Q: The target is the bacterial cold shock-like protein CspA: MTTAQTGTVKWFNDSKGYGFIAPDGGGEDLFAHFREIQGDGFRSLAENARVQFDVTPGPRGPQASNIRAVQ

The starting antibody Fv, numbered sequentially along each chain, is: VH: QVQLQESGPGLVKPSQTLSLTCTVSGGSISSGRDAFSWIRQPPGKGLEWIGVIYIGSSTFYSPSLKSRVSISWDTSKNQFSLKLSSVTPADTAVYYCAREDTDTDIDGFDYWGQGTMVTVSS VL: QSALTQPPSVSGTPGQSVTISCAGANNDIGDDDDVSWYQQLPGTAPKLMIYKDSKRFSGIPDRFSGSKSGNTASLTISGLQAEDEADYYCASRDYDEPGVFGTGTKLTVL

The predicted pose of the binder on its target:
């Protein structure tokens, strides 16, 4: 089980269904796709929202997965 | 209007690194919400996406090329660059740079450079 | 990796309609993968025609229309004209593969 990380949503485009998360620990921003957003209904992220997520491998490099609000 | 122009050598020897630059002019690219891609087309063949830079965020590469490719941005020159290492004749192609506006609903490449032919040969 | 499959060629006569298909093999064109279409005239860069499956880009005539049903996207050109002779490419955004292009279709106007 990967340790969940936290970060801040940099931007998310609802029409395209993706955006970027700036991780708290630094490093490159992480790609965030709407399929990875947890919950029911319209899957979106508000700019500057605080989120927790896993960093998982993707074909092009690490991306955010299992994205949900910080509690 | 945003305009893109590729530049670089037209001939590269096998095993060397291909280096290309895309100069972006006209229009506001400093917003930090643009994505710029490199796309290539071998003679008589189809389009192949190479990679993308999201300005201020991250780069992503085609899985088939990621071990040999890097894309970088120079804000002072309004340019982004492609480096493709260890080239072979299979890398011979017209190389295009292209833009996607990440702030709109247009999910396609709305501006393209005119392309530059790169031949990899001894 | 996973190219979108298009017919290698289609043809028509002026005034007719032609349809170019675009289908994925894996990670198919689904409800959440938007399709765009590009026209490439001989010796020129591709030009965006259709985005988000069916929206025409600025300046594109309404005789160009796009649609998506199930795993297949289509570009339909009605009222075919000689200047429509070109190569046509579909592209889709997978959540981990932006800019996946189709294999390309050569349209010949007879």
């Amino acid at each position: 089980m990967t340790t969940a990380q936290t970060g801040t949503v940099k931007w998310f485009n609802d029409s395209k269904g993706y955006g970027f998360i700036a991780p708290d620990g630094g490093g490159e921003d992480l790609f965030a796709h709407f399929r990875e957003i947890q919950g029911d209904g319209f899957r979106s992220l508000a700019e500057n929202a605080r989120v927790q997520f896993d960093v998982t491998p993707g074909p092009r490099g690490p991306q955010a997965s299992n994205i949900r609000a910080v509690q | 209007q945003v305009q893109l122009q590729e530049s670089g050598p037209g001939l590269v020897k096998p095993s060397q690194t291909l280096s290309l630059t895309c100069t972006v002019s006209g229009g506001s690219i400093s917003s930090g919400r643009d994505a710029f891609s490199w796309i290539r087309q071998p003679p008589g063949k189809g389009l192949e996406w190479i990679g993308v830079i999201y300005i201020g965020s991250s780069t992503f590469y085609s899985p088939s090329l990621k071990s040999r490719v890097s894309i970088s941005w120079d804000t002072s020159k309004n340019q982004f660059s492609l480096k493709l290492s260890s080239v072979t004749p299979a890398d011979t192609a017209v190389y295009y740079c292209a833009r996607e506006d990440t702030d709109t609903d247009i999910d396609g490449f709305d501006y393209w450079g005119q392309g530059t032919m790169v031949t990899v040969s001894s | 990796q996973s190219a979108l499959t298009q017919p290698p060629s289609v043809s028509g006569t002026p005034g007719q309609s032609v349809t170019i298909s675009c289908a994925g093999a894996n990670n198919d064109i689904g409800d959440d993968d938007d399709v765009s279409w590009y026209q490439q005239l001989p010796g020129t860069a591709p030009k965006l025609m259709i985005y988000k499956d069916s929206k025409r880009f600025s300046g594109i005539p309404d005789r160009f229309s796009g649609s998506k049903s199930g795993n297949t996207a289509s570009l339909t050109i009605s009222g075919l004209q000689a200047e429509d002779e070109a190569d046509y490419y579909c592209a889709s955004r997978d959540y981990d593969e932006p800019g996946v292009f189709g294999t390309g279709t050569k349209l010949t106007v007879l």

A: All structures and effects here are computed rather than measured, resting on a prediction model's assessment of the interface.

Q: How does the mutant with heavy S57Y, heavy D101W and light D96E compare with the starting template?

A: Originally, heavy S57 touches target F20 and hydrogen-bonds to target D29, heavy D101 has a backbone hydrogen bond to target K16, and light D96 contacts target P59 and R60. Predicted binding falls far short. The tyrosine reaches target K10 and W11 but loses the D29 bond, and heavy G56 loses its bond to K10. The other replacements keep their contacts, suggesting crowding at heavy 57.

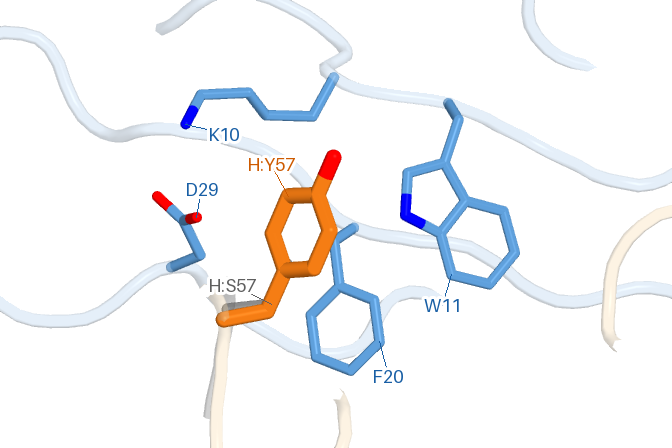
Heavy S57Y beside target K10, W11, F20 and D29, with the old side chain gray, the new orange and target residues blue. Throughout, dashed lines are the polar contacts of just the one model drawn; only those that persist from model to model count as bonds in the text.

Q: Determine whether binding rises after heavy D103E, light R93D and light D96Q.

A: Heavy D103 grazes target N13, light R93 rests on target Y18, and light D96 contacts target P59 and R60. Predicted binding rises, making this the template. The Y18 contact and that R60 bond disappear, while heavy D107 gains a salt bridge to target K16. Removing a positive charge may suit this lysine-bearing patch.

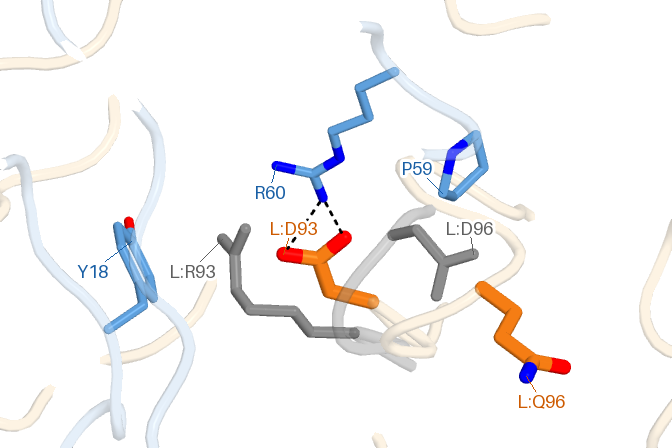
Light D96Q and R93D with target Y18, P59 and R60.

Q: Do heavy G56M and D105N reduce affinity?

A: The glycine's backbone bonds to target K10, and the aspartate brushes target S15. They do reduce predicted affinity. Both contacts persist, leaving the decline unexplained.

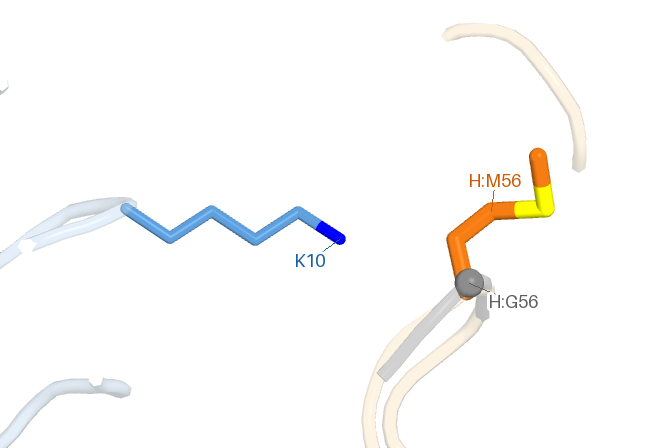
Heavy G56M beside target K10.

Q: How does heavy S58A with T104S compare with the template?

A: Heavy S58 hydrogen-bonds to target D29's backbone, and heavy T104 has a backbone bond to target N13. The mutant is predicted to outperform the template and replaces it. Alanine only skims the target, serine keeps the N13 bond, and heavy R33 gains a salt bridge to target E47. The hydroxyl at heavy 58 seems dispensable.

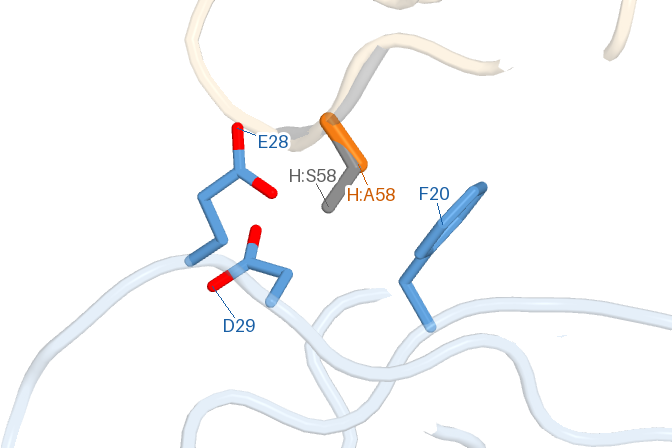
Heavy S58A with target F20, E28 and D29.

Q: Determine whether binding rises after heavy S57N and light D32R.

A: The serine bonds to target K10 and D29; the aspartate touches target F34 and pairs with target R35. Modelled binding stays about flat, so the template stands. Asparagine bonds to target W11 and D29, arginine finds no lasting partner, and the bridge to target E47 goes. Those salt bridges may be expendable, or the effects may cancel.

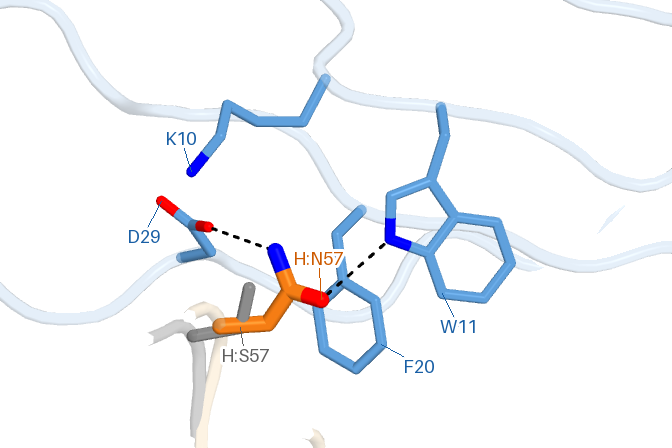
Heavy S57N with target K10, W11, F20 and D29.

Q: Does heavy S57N reduce affinity when paired with heavy S104N?

A: The first serine bonds to target K10 and D29, the second to target N13. Predicted affinity drops sharply. Heavy N104 keeps its backbone bond, while heavy N57 bonds to target W11 and D29 but now lacks the backbone-to-backbone link with D29. That loss, or added bulk at heavy 104, could be responsible.

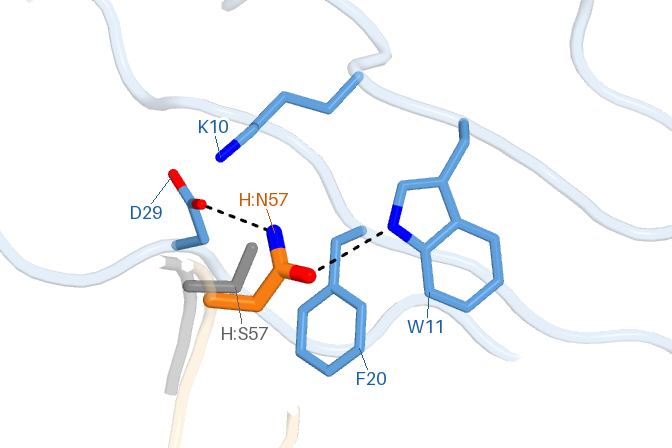
Heavy S57N in this mutant, near target K10, W11, F20 and D29.

Q: How does the mutant with heavy R33Y, Y54H and I106M compare?

A: The arginine contacts target W11 and E47, the tyrosine lies against target Y18 and F20, and the isoleucine's backbone bonds to target K16. It falls far below the template in predicted binding. No reliable pose emerges, so disrupted aromatic packing is only a guess.

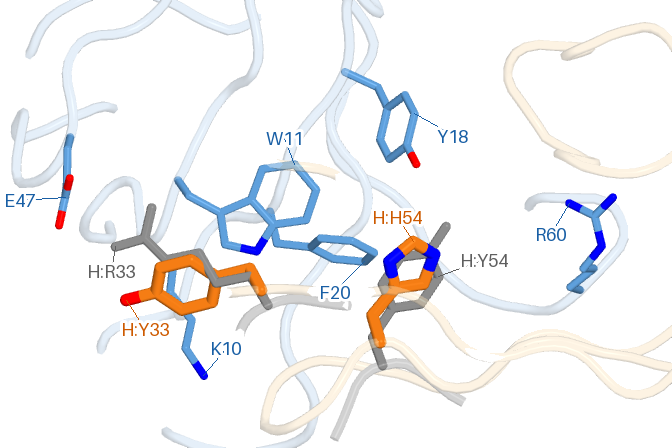
Heavy Y54H and R33Y with target K10, W11, Y18, F20, E47 and R60.

Q: Determine whether binding rises after heavy S104Q and light Q96I.

A: The serine's backbone bonds to target N13, and the glutamine grazes target P59. Predicted binding falls. The bond survives and isoleucine sits against P59, so the contacts offer no explanation, though heavy 104 may prefer a small residue.

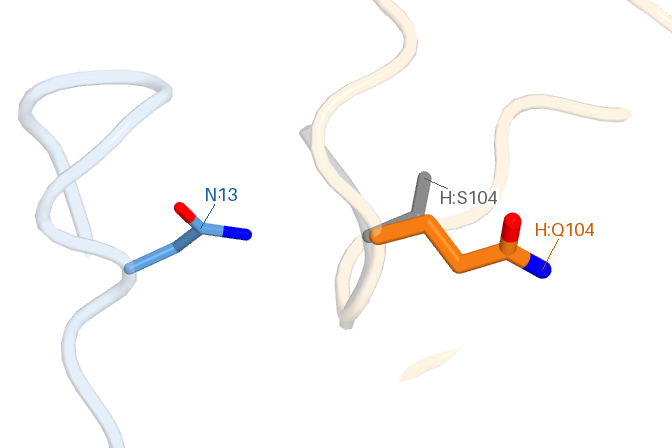
Heavy S104Q beside target N13.

Q: Do heavy D101L, light D93E and light Y95R reduce affinity?

A: Heavy D101 bonds to target K16, light D93 by now pairs with target R60, and light Y95 touches target F31 and H33. They do lower expected affinity. Leucine keeps the backbone bond, but glutamate loses the salt bridge and arginine loses F31. Acid length and aromatic packing may both matter.

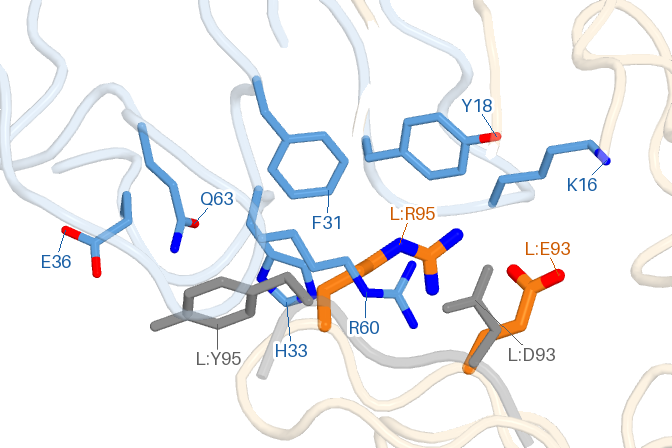
Light Y95R and D93E with target K16, Y18, F31, H33, E36, R60 and Q63.

Q: How does heavy F60Q with light G99L compare?

A: The phenylalanine touches target F20 and R60; the glycine has no consistent contact. This mutant is predicted to bind better and becomes the template. Glutamine and heavy Y61's backbone hydrogen-bond to target R60, heavy W49 packs against it, and light D94 bonds to target H33. These gains may outweigh heavy R33 and D107 losing salt bridges and heavy Y54 losing a hydrogen bond. Leucine makes no stable contact but could act indirectly.

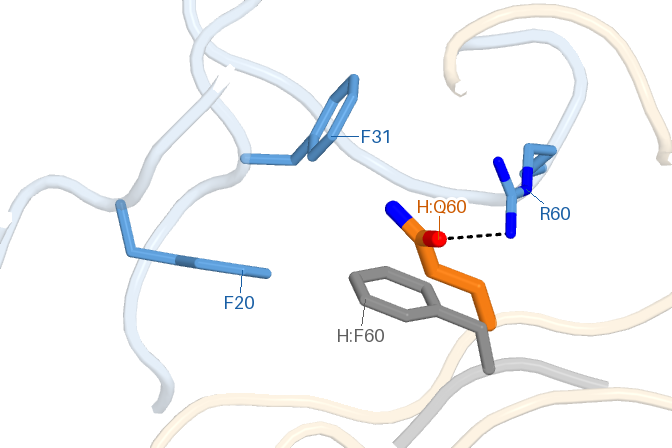
Heavy F60Q with target F20, F31 and R60.

Q: Determine whether binding rises after heavy Y54R, S57H and Q60Y.

A: The tyrosine covers target Y18 and F20, the serine bonds to target K10 and D29, and the glutamine to target R60. Predicted binding falls steeply. The pose is too uncertain to read, but disturbing three neighboring anchors is a plausible cause.

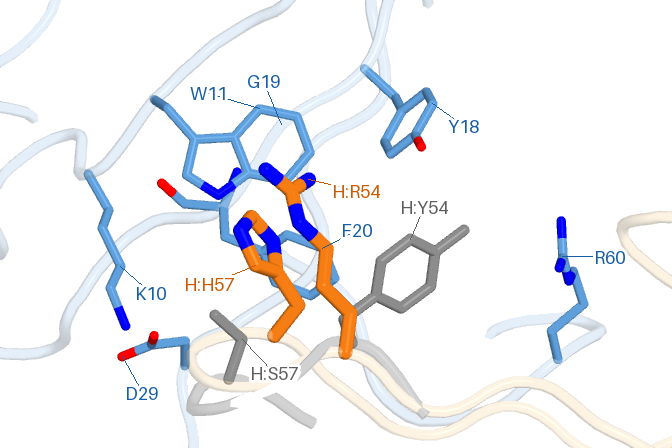
Heavy S57H and Y54R, overlaid on the template's pose, with target K10, W11, Y18, G19, F20, D29 and R60.

Q: Do heavy G56H, heavy S104V and light K52H reduce affinity?

A: The existing residues hydrogen-bond to target K10, N13 and S15, respectively. Modelled affinity is greatly reduced. Without a trustworthy pose, the cause stays open.

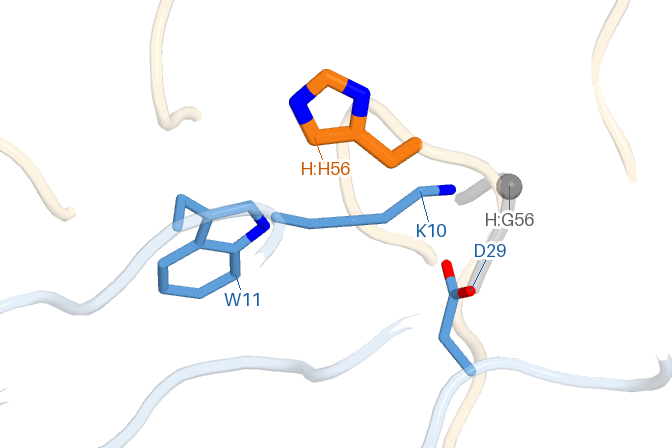
Heavy G56H with target K10, W11 and D29.

Q: How does heavy S57L with E100P compare?

A: The serine bonds to target K10 and D29, and the glutamate forms a salt bridge with target K16. Predicted binding falls far short of the template's. Leucine retains packing without hydrogen bonds, proline loses K16, and heavy G56 releases K10. A new backbone bond from heavy G32 to target W11 apparently cannot offset these polar losses.

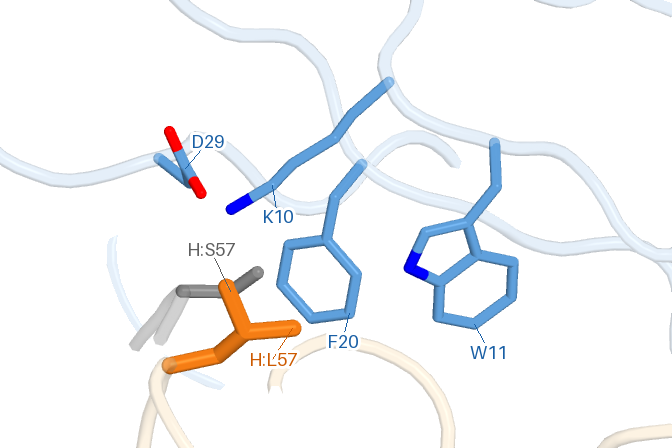
Heavy S57L with target K10, W11, F20 and D29.

Q: Determine whether binding rises after heavy Y54H, S57R and T59N.

A: The tyrosine meets target Y18 and F20, the serine bonds to target K10 and D29, and the threonine brushes target E28. Computed binding plunges. There is no dependable pose, though arginine might fit poorly beside the positive K10.

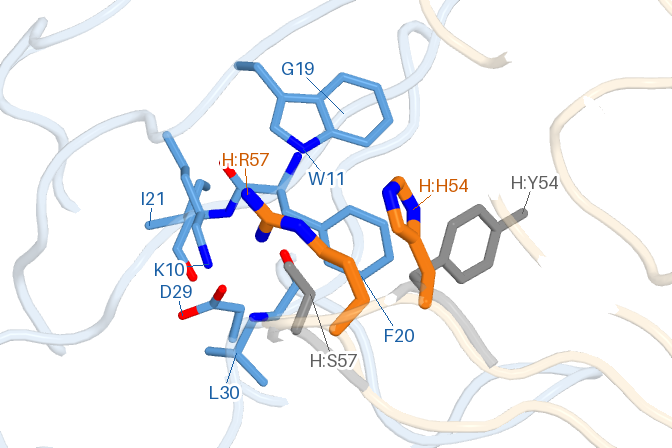
Heavy S57R and Y54H, overlaid on the template's pose, with target K10, W11, G19, F20, I21, D29 and L30.

Q: Do light D93H and Y95L reduce affinity?

A: The aspartate pairs with target R60; the tyrosine touches target K16, Y18 and F31 and has a backbone bond to R60. They do reduce predicted affinity. Leucine keeps Y18 and F31, nearby contacts shuffle, and both links to R60 vanish, which probably contributes.

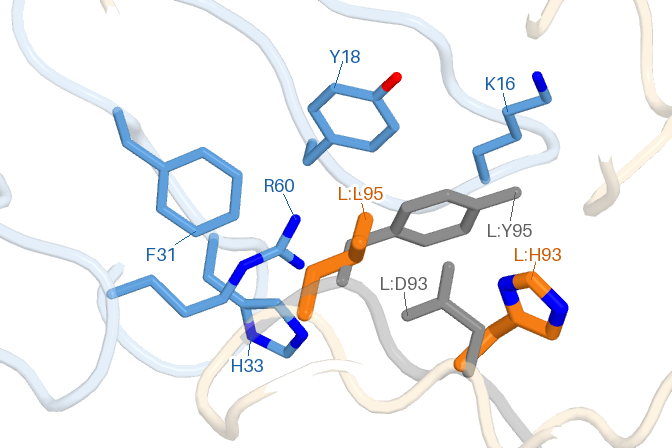
Light Y95L and D93H with target K16, Y18, F31, H33 and R60.

Q: Which design is best overall?

A: The template carrying heavy S58A, F60Q, D103E and T104S with light R93D, D96Q and G99L. It has a confidently modelled interface and is predicted to bind far better than the start: VH: QVQLQESGPGLVKPSQTLSLTCTVSGGSISSGRDAFSWIRQPPGKGLEWIGVIYIGSATQYSPSLKSRVSISWDTSKNQFSLKLSSVTPADTAVYYCAREDTESDIDGFDYWGQGTMVTVSS VL: QSALTQPPSVSGTPGQSVTISCAGANNDIGDDDDVSWYQQLPGTAPKLMIYKDSKRFSGIPDRFSGSKSGNTASLTISGLQAEDEADYYCASDDYQEPLVFGTGTKLTVL

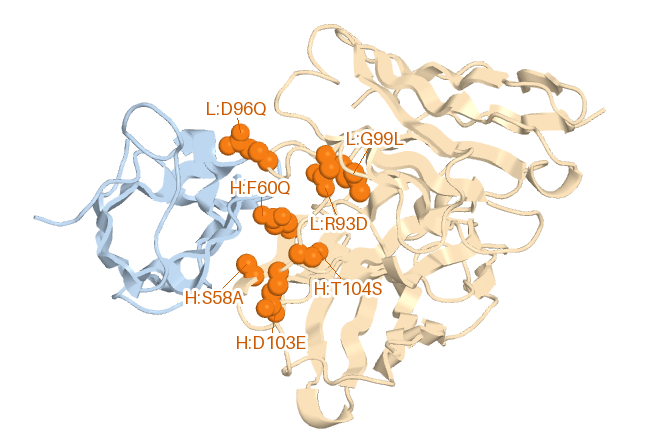
The final complex, with the target pale blue, the binder pale orange and changed side chains as orange spheres.

Q: What does this target want from a binder?

A: The predictions favor aromatic packing surrounded by polar contacts. Tyrosines at heavy 54 and light 95 cover target Y18, F20 and F31. Small residues, heavy G56, S57 and S104, supply hydrogen bonds to target K10, D29 and N13. The acids heavy E100 and light D93 pair with target K16 and R60, and heavy Q60 adds a polar partner for that arginine.

They disfavor replacing those tyrosines or acids, enlarging heavy 56 or 104, and putting bulky side chains at heavy 57. Since every mutant combines mutations, each single-position preference remains an inference.